The target was a polyketide cyclase / dehydrase and lipid transport protein from Amycolatopsis, or possibly one domain of it.

Target sequence: MLRQGVTRSIGIAARPADVVAFVADPETMPRYAPEFAKSVTPSGAAWVAETSRGTLQVSPVVAAAAGTVDFHLTAADGSVTVAHTRTFANGDGAEFVFTLLLPESAAADVLADQGRVLEVELARLKELLETS

Starting nanobody (VHH), numbered sequentially along the chain: QVQLVETGGGLVQPGGSLRLSCAASGFTFSFYSMGWARQVPGKGLEWVSYILPAGNTIYQDSVKGRFTISRDNAKSTVYLQMNSLKPEDTAVYYCATRHFSVEENRFIFSWGQGTQVTVSS

Predicted structure:
């Protein structure tokens, strides 16, 4: 069953490698995505996130040479959702791309609202990486 | 390169207090979680306390209420205030941070050399 993609991107005045290194660490999520992740703490080889949708296990899958960081989010029932990210060079800085896949049944206003939330989150990420 | 330097260890009587400091350099300190671990004689290495970039703190149950972790991002320093010390707190205490290495495509832990804390009558 094909899902519905919501994708947003943003230019960041930082090296692509620095963006990847920052994003690869799930413990930074509450700083740019507090609406999603209230806290993210280590648990063995993965992380546990306390989110608006309950407790999730977070497992980053990183291919740094390709600029990808995919977050495997496992719910209590064992179901897995993946949030996809990619970073690549944009002039002297970076372009950061974030994609969510929502259910086929998701309404157009839900998709639009998710896009607006992503834009806010990406703007926060940009600010964090550019002011440090 | 990442450098972590612990200070503040020593000999103290049960019930006493010590404050450990860890000066960090070679990375953007405010981006990363900082922690303390200890090597207790006859046991393996165990985490003691952890402070996240957002400021949340986590403690091992045996130290809750007695130990306080804090950080000063302007000084790139993390602290461990240890009160009501017990003989079982005797250990080498290590400062640590975890960061993602793009070159190695994995998380890397960086550790200091450790500082000895001895709680003894």
């Amino acid at each position: 069953m094909l899902r519905q993609g919501v994708t947003r991107s943003i230019g960041i005045a930082a090296r692509p490698a620095d963006v990847v290194a920052f994003v690869a660490d799930p413990e930074t999520m509450p700083r740019y995505a507090p609406e999603f992740a209230k806290s993210v703490t280590p648990s063995g080889a993965a992380w546990v996130a306390e989110t608006s949708r309950g407790t999730l296990q977070v497992s980053p899958v990183v291919a740094a040479a390709a600029g990808t960081v995919d977050f495997h989010l496992t719910a209590a029932d064992g179901s897995v959702t993946v949030a996809h990210t990619r970073t690549f060079a944009n002039g002297d800085g970076a372009e950061f791309v974030f994609t969510l896949l929502l259910p086929e049944s998701a309404a157009a206003d839900v998709l639009a609202d998710q896009g607006r939330v992503l834009e806010v989150e990406l703007a926060r990420l940009k600010e964090l990486l550019e002011t440090s | 390169q990442v450098q972590l330097v612990e200070t503040g260890g020593g000999l103290v009587q049960p019930g006493g207090s010590l404050r450990l400091s860890c000066a960090a350099s070679g990375f953007t300190f405010s981006f990363y979680s900082m922690g303390w671990a200890r090597q207790v004689p006859g046991k393996g290495l165990e985490w003691v306390s952890y402070i996240l970039p957002a400021g949340n703190t986590i403690y091992q149950d045996s130290v809750k209420g007695r130990f306080t972790i804090s950080r000063d991002n302007a000084k790139s320093t993390v602290y461990l205030q240890m009160n009501s010390l017990k003989p079982e707190d005797t250990a080498v205490y290590y400062c640590a941070t975890r960061h993602f290495s793009v070159e190695e495509n994995r998380f890397i832990f960086s550790w200091g050399q450790g500082t000895q804390v001895t709680v003894s009558s």

All structures and binding effects described here were predicted computationally rather than measured.

The first mutant changed the binder's Val102 to Asn. In the starting design, which served as the template, this CDR3 valine packed against the target's helical residues Ala17, Val20, Ala21 and Ala64. Predicted binding was greatly reduced. The asparagine hydrogen-bonded to the Ala17 backbone and still touched Ala17 and Ala64, but lost Val20 and Ala21. A polar amide was probably a poor substitute on so nonpolar a patch, even with a new hydrogen bond.

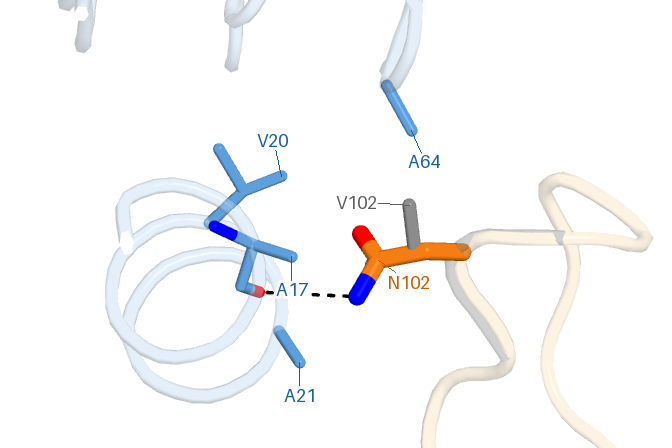
Val102 to Asn near target Ala17, Val20, Ala21 and Ala64, with the old side chain in gray, the new one in orange and target residues in blue. Each close-up shows one of several predicted models, with close polar atoms joined by dashes; the text follows the consensus of the predictions, so the two can differ.

The next mutant combined Phe31 to Gly in CDR1 with Ile58 to Leu in CDR2. The phenylalanine had rested on the target's Phe22, Leu129 and Ser132, and the isoleucine on Thr41. This mutant ranked worse. Gly31 only grazed Phe22, Asp25 and Thr28 of the target, and Leu58 made no lasting contact. Lost packing at either position could have been responsible.

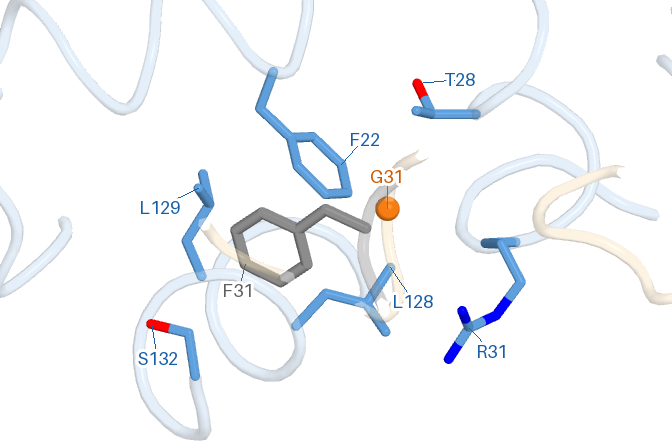
Phe31 to Gly, with target Phe22, Leu129 and Ser132.

Pro53 to Asp was then paired with Phe100 to Arg. The CDR2 proline had lightly brushed the target's Glu27 and Arg31, while the CDR3 phenylalanine lay against Ala21, Ala24 and Val62. The result was a far poorer predicted binder, for which no reliable complex could be modelled. An arginine on a nonpolar surface and an aspartate near the acidic Glu27 were both plausible liabilities, but their effects could not be separated.

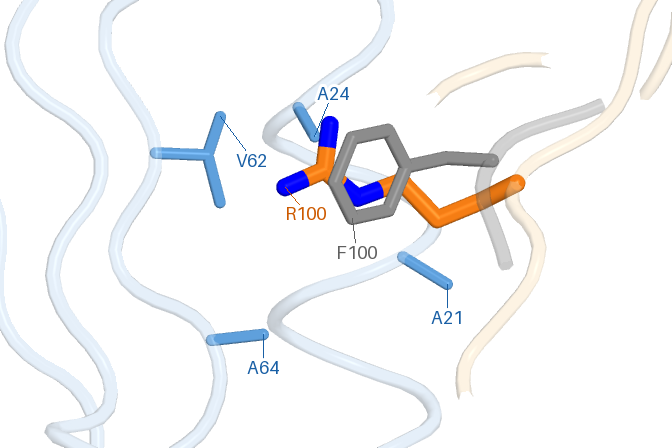
Phe100 to Arg, overlaid on the template's pose, with target Ala21, Ala24 and Val62.

In CDR2, Leu52 to Phe enlarged a side chain that touched Thr41 on a target strand. Predicted binding was essentially unchanged, and the template was kept. The ring reached Glu27 and Pro42 as well as Thr41. There appeared to be room for it, but the wider contact brought no evident benefit.

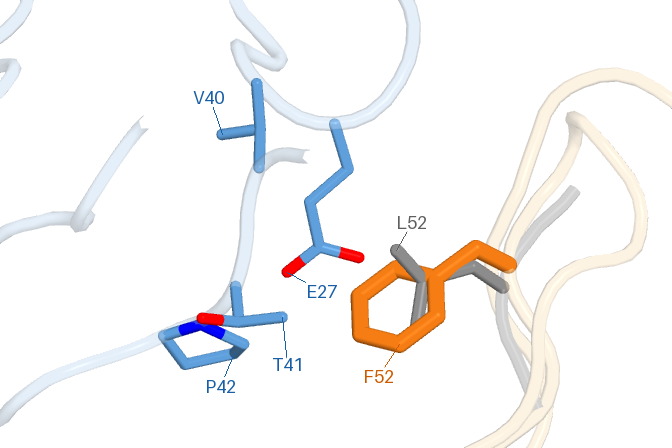
Leu52 to Phe, with target Glu27, Thr41 and Pro42.

Asn105 to Ser shortened a CDR3 residue that hydrogen-bonded to the target backbone at Val62 and Ala64. The change was predicted to destabilize the complex severely, and the binder could not be placed with confidence. An asparagine amide can both donate and accept hydrogen bonds along an exposed backbone, and the shorter serine probably could not reproduce that arrangement.

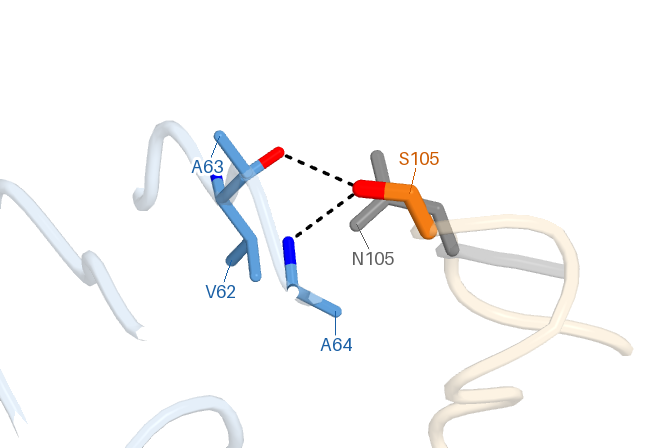
Asn105 to Ser, with target Val62, Ala63 and Ala64.

Phe31 to Tyr was tested together with Tyr50 to Leu. Phe31 had contacted the target's Phe22, Leu129 and Ser132, and Tyr50, in CDR2, had hydrogen-bonded to Glu27 while packing against Glu27 and Pro42. Predicted binding was weaker. Tyr31 kept the phenylalanine's partners, whereas Leu50 retained only Pro42. The lost interaction with Glu27 was the likelier cause, although the added hydroxyl at position 31 could not be excluded.

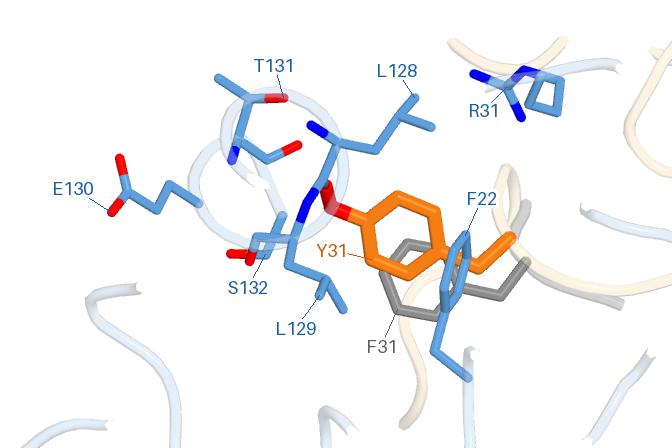
Phe31 to Tyr, with target Phe22, Leu129, Ser132 and their neighbors.

Another mutant carried two CDR3 changes, Arg98 to Lys and Phe100 to Ile. The arginine had formed salt bridges with the target's Asp25 and Glu27, and the phenylalanine had covered Ala21, Ala24 and Val62. The pair ranked far worse and yielded no dependable binding geometry. Each change preserved the general chemistry, a positive charge in one case and hydrophobicity in the other, so shape or reach presumably mattered at one or both positions.

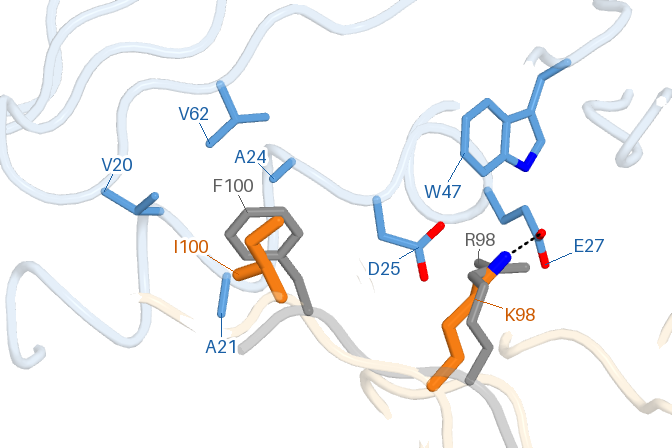
Phe100 to Ile and Arg98 to Lys, with target Ala21, Ala24, Asp25, Glu27 and Val62.

Phe31 to Asn placed a small polar group where the ring had met the target's Phe22, Leu129 and Ser132. This mutant ranked about level with the template and was not carried forward. Asn31 stayed against Phe22, gave up Leu129 and hydrogen-bonded to Ser132. The new bond may have offset the lost packing, which suggested that an aromatic ring was not essential here.

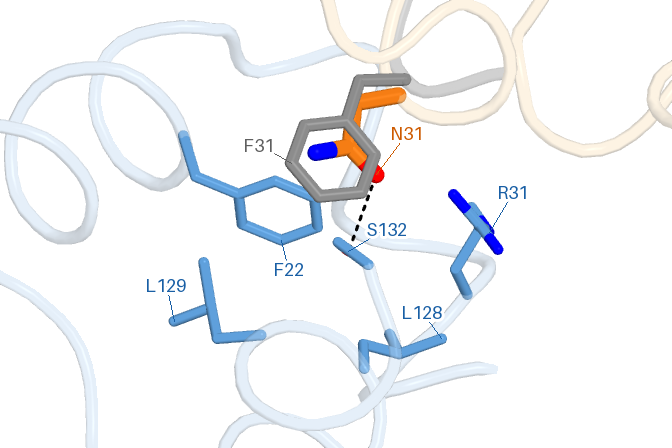
Phe31 to Asn, with target Phe22, Leu129 and Ser132.

Phe100 to Pro removed the binder's aromatic contact with the target's Ala21, Ala24 and Val62. Predicted binding was much weaker, and the model settled on no clear arrangement of the two proteins. Proline probably could not cover the same surface, and its constrained backbone may also have altered CDR3.

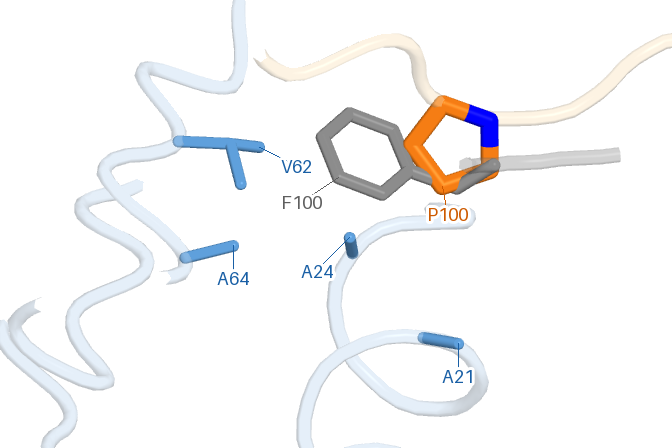
Phe100 to Pro, with target Ala21, Ala24, Val62 and Ala64.

Phe100 to His offered a different aromatic ring to the same nonpolar target residues. A much poorer predicted binder resulted, again without a trustworthy pose. Histidine is flat but smaller and more polar than phenylalanine. Taken with the other mutants at this position, the result suggested that the site needed a ring that was both large and hydrophobic.

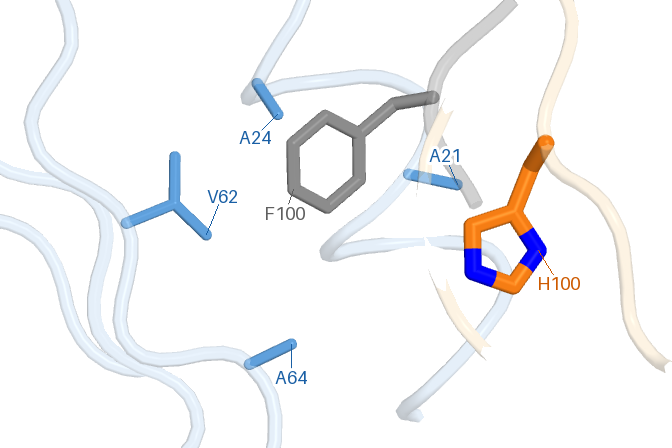
Phe100 to His, overlaid on the template's pose, with target Ala21, Ala24, Val62 and Ala64.

Asn105 to Met exchanged the amide bonded to the target's Val62 and Ala64 backbone for a longer, nonpolar side chain. Predicted binding was sharply reduced, and the docking was too uncertain to assign contacts. Methionine cannot replace the amide's hydrogen bonds. Together with the serine result, this pointed to a need for a polar group of the right length and geometry.

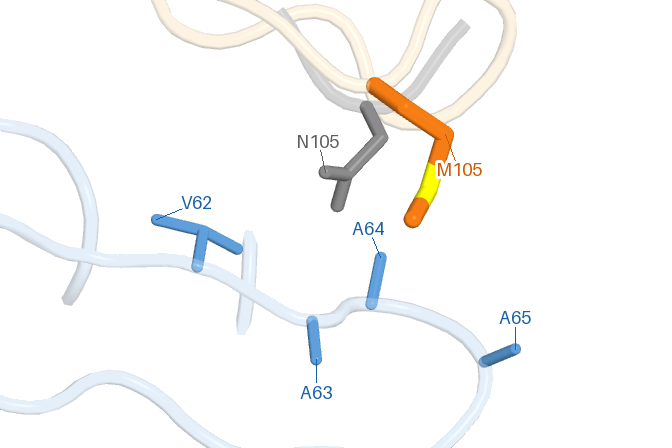
Asn105 to Met, with target Val62, Ala63, Ala64 and Ala65.

In CDR1, Ser33 to Asn enlarged a residue that hydrogen-bonded to the target's Glu27. This was predicted to destabilize the complex. Asn33 still bonded to Glu27, but the binder's Tyr50 lost both its own hydrogen bond to Glu27 and its packing against Pro42. The bulkier side chain appeared to keep its own interaction at the expense of a neighbor's.

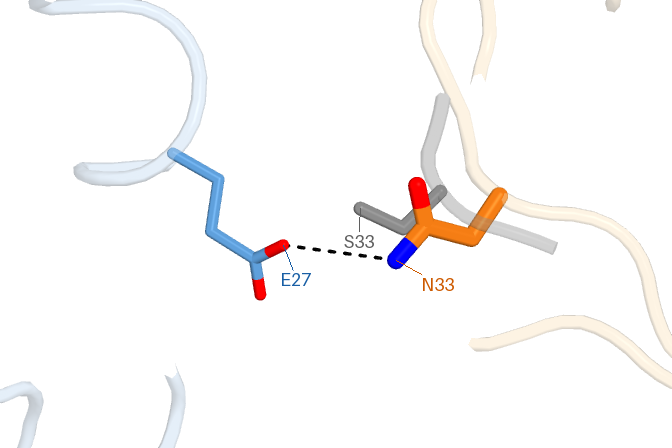
Ser33 to Asn, with target Glu27.

Arg98 to Ser removed the positive charge that paired with the target's Asp25 and Glu27. The mutant ranked far below the template, and no convincing complex was obtained. A short, neutral serine cannot form salt bridges, so the two acidic side chains were probably left without the countercharge the binder had supplied.

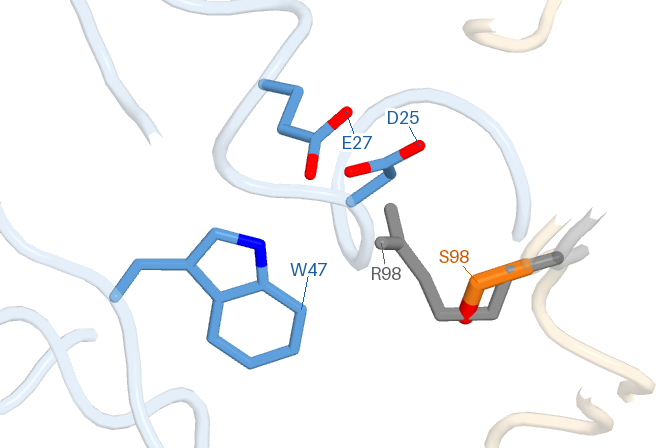
Arg98 to Ser, with target Asp25, Glu27 and Trp47.

Val102 to Phe put a larger hydrophobic group at the position facing the target's Ala17, Val20, Ala21 and Ala64. Predicted binding was far weaker, with the binder's placement left unresolved. The ring was probably too bulky for the space. Since asparagine had also fared badly, the site seemed to select for both small size and nonpolar character.

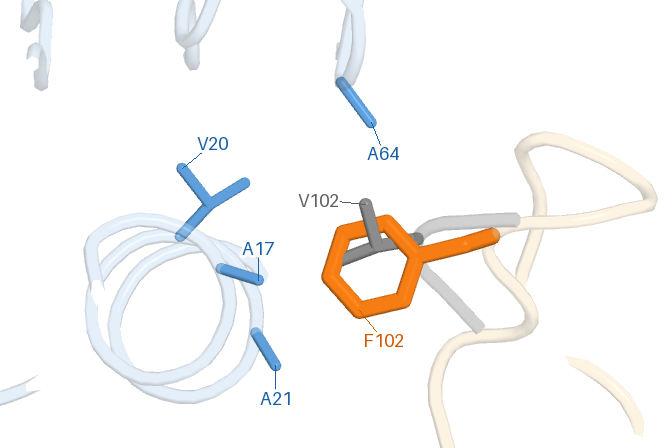
Val102 to Phe, with target Ala17, Val20, Ala21 and Ala64.

Leu52 to Val in CDR2 was combined with Glu104 to Leu in CDR3. Leu52 had touched the target's Thr41, while Glu104 had no consistent partner. Predicted binding was improved, and this mutant became the template. Val52 contacted Glu27 as well as Thr41, and the binder's Ile58 gained a contact with Pro42; Leu104 remained without a regular partner. The smaller valine may have let CDR2 settle more closely, or removing a negative charge may have helped beside an acidic part of the target. Neither change was tested alone.

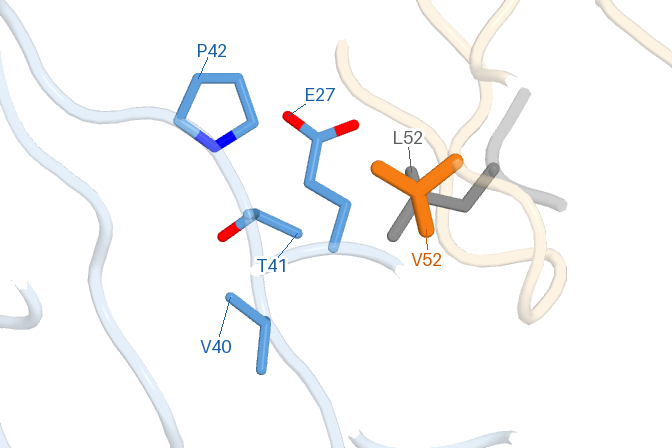
Leu52 to Val, with target Glu27, Val40, Thr41 and Pro42.

On this template, Tyr32 to His altered a CDR1 residue that had no persistent contact with the target. The mutant was a better predicted binder, and the histidine was carried forward with Val52 and Leu104. His32 made no stable contact either, so the contacts did not explain the gain.

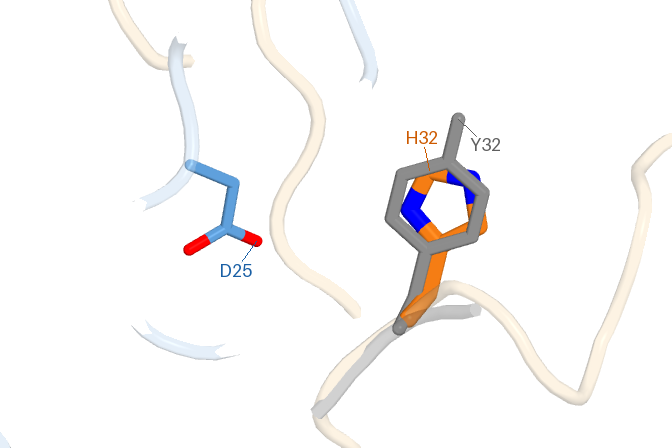
Tyr32 to His, with target Asp25.

Tyr50 to Phe deleted the hydroxyl of the binder residue that hydrogen-bonded to the target's Glu27 and lay against Glu27 and Pro42. Predicted binding was reduced, and the tyrosine was retained. Phe50 kept Pro42 but lost Glu27 altogether, as Leu50 had. Because only the hydroxyl differed, its bond to the carboxylate was probably an important part of the tyrosine's contribution.

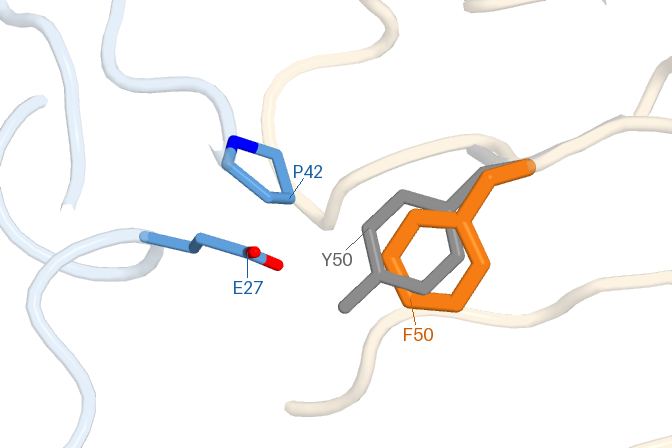
Tyr50 to Phe, with target Glu27 and Pro42.

Arg98 to Lys was then made alone, at the binder position salt-bridged to the target's Asp25 and Glu27. The change was predicted to stabilize the complex and was incorporated into the template. Lys98 kept the salt bridges to both residues, so the contacts did not show why it was preferred. The result suggested that Phe100 to Ile had caused the large loss when the two changes were combined, although the template had changed in the meantime.

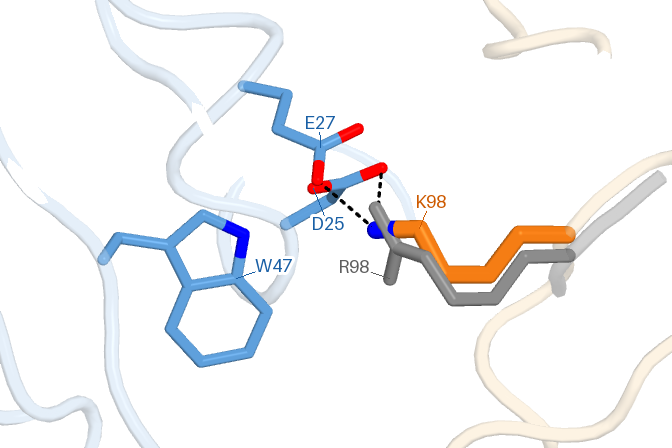
Arg98 to Lys, with target Asp25, Glu27 and Trp47.

This last mutant was the best design overall. It carried Tyr32 to His, Leu52 to Val, Arg98 to Lys and Glu104 to Leu, ranked far better than the starting design, and had a confidently predicted interface.

Final sequence: QVQLVETGGGLVQPGGSLRLSCAASGFTFSFHSMGWARQVPGKGLEWVSYIVPAGNTIYQDSVKGRFTISRDNAKSTVYLQMNSLKPEDTAVYYCATKHFSVELNRFIFSWGQGTQVTVSS

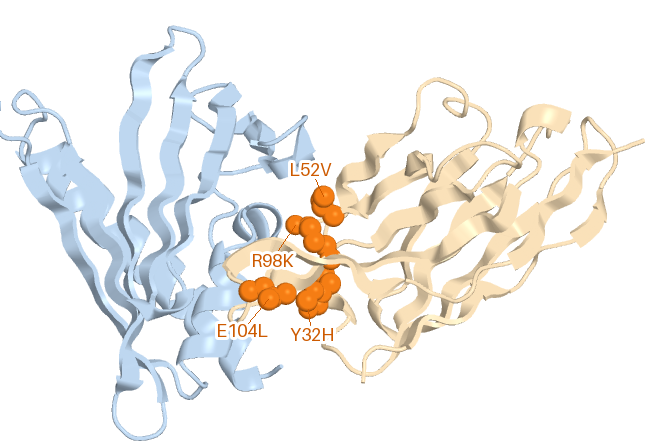
The final complex, with the target in pale blue, the binder in pale orange and side chains that differ from the start as orange spheres.

For this target, the predictions favored a binder whose CDR3 closely matched a nonpolar patch and the backbone beside it. That meant a large hydrophobic ring at position 100 against the target's Ala21, Ala24 and Val62, a small nonpolar residue at 102 against Ala17, Val20, Ala21 and Ala64, and an asparagine at 105 for the backbone of Val62 and Ala64. Every mutant altering Phe100, Val102 or Asn105 ranked far worse. The target's acidic Asp25 and Glu27 called for a positive charge at binder position 98, preferably lysine in the final template, with Glu27 also accepting hydrogen bonds from the binder's small Ser33 and its Tyr50 hydroxyl.

Binder positions 31 and 52 were more tolerant, accepting asparagine and phenylalanine respectively with little predicted effect. Val52 with Leu104, and His32, were favored for less certain reasons. The binder's Phe107, which lay against the target's Ala24, Asp25 and Trp47, was never varied. The predictions argued against a smaller or more polar residue at 100, polarity or added bulk at 102, loss of the amide at 105 or the charge at 98, and any change that disturbed the hydrogen bond between the binder's Tyr50 and the target's Glu27.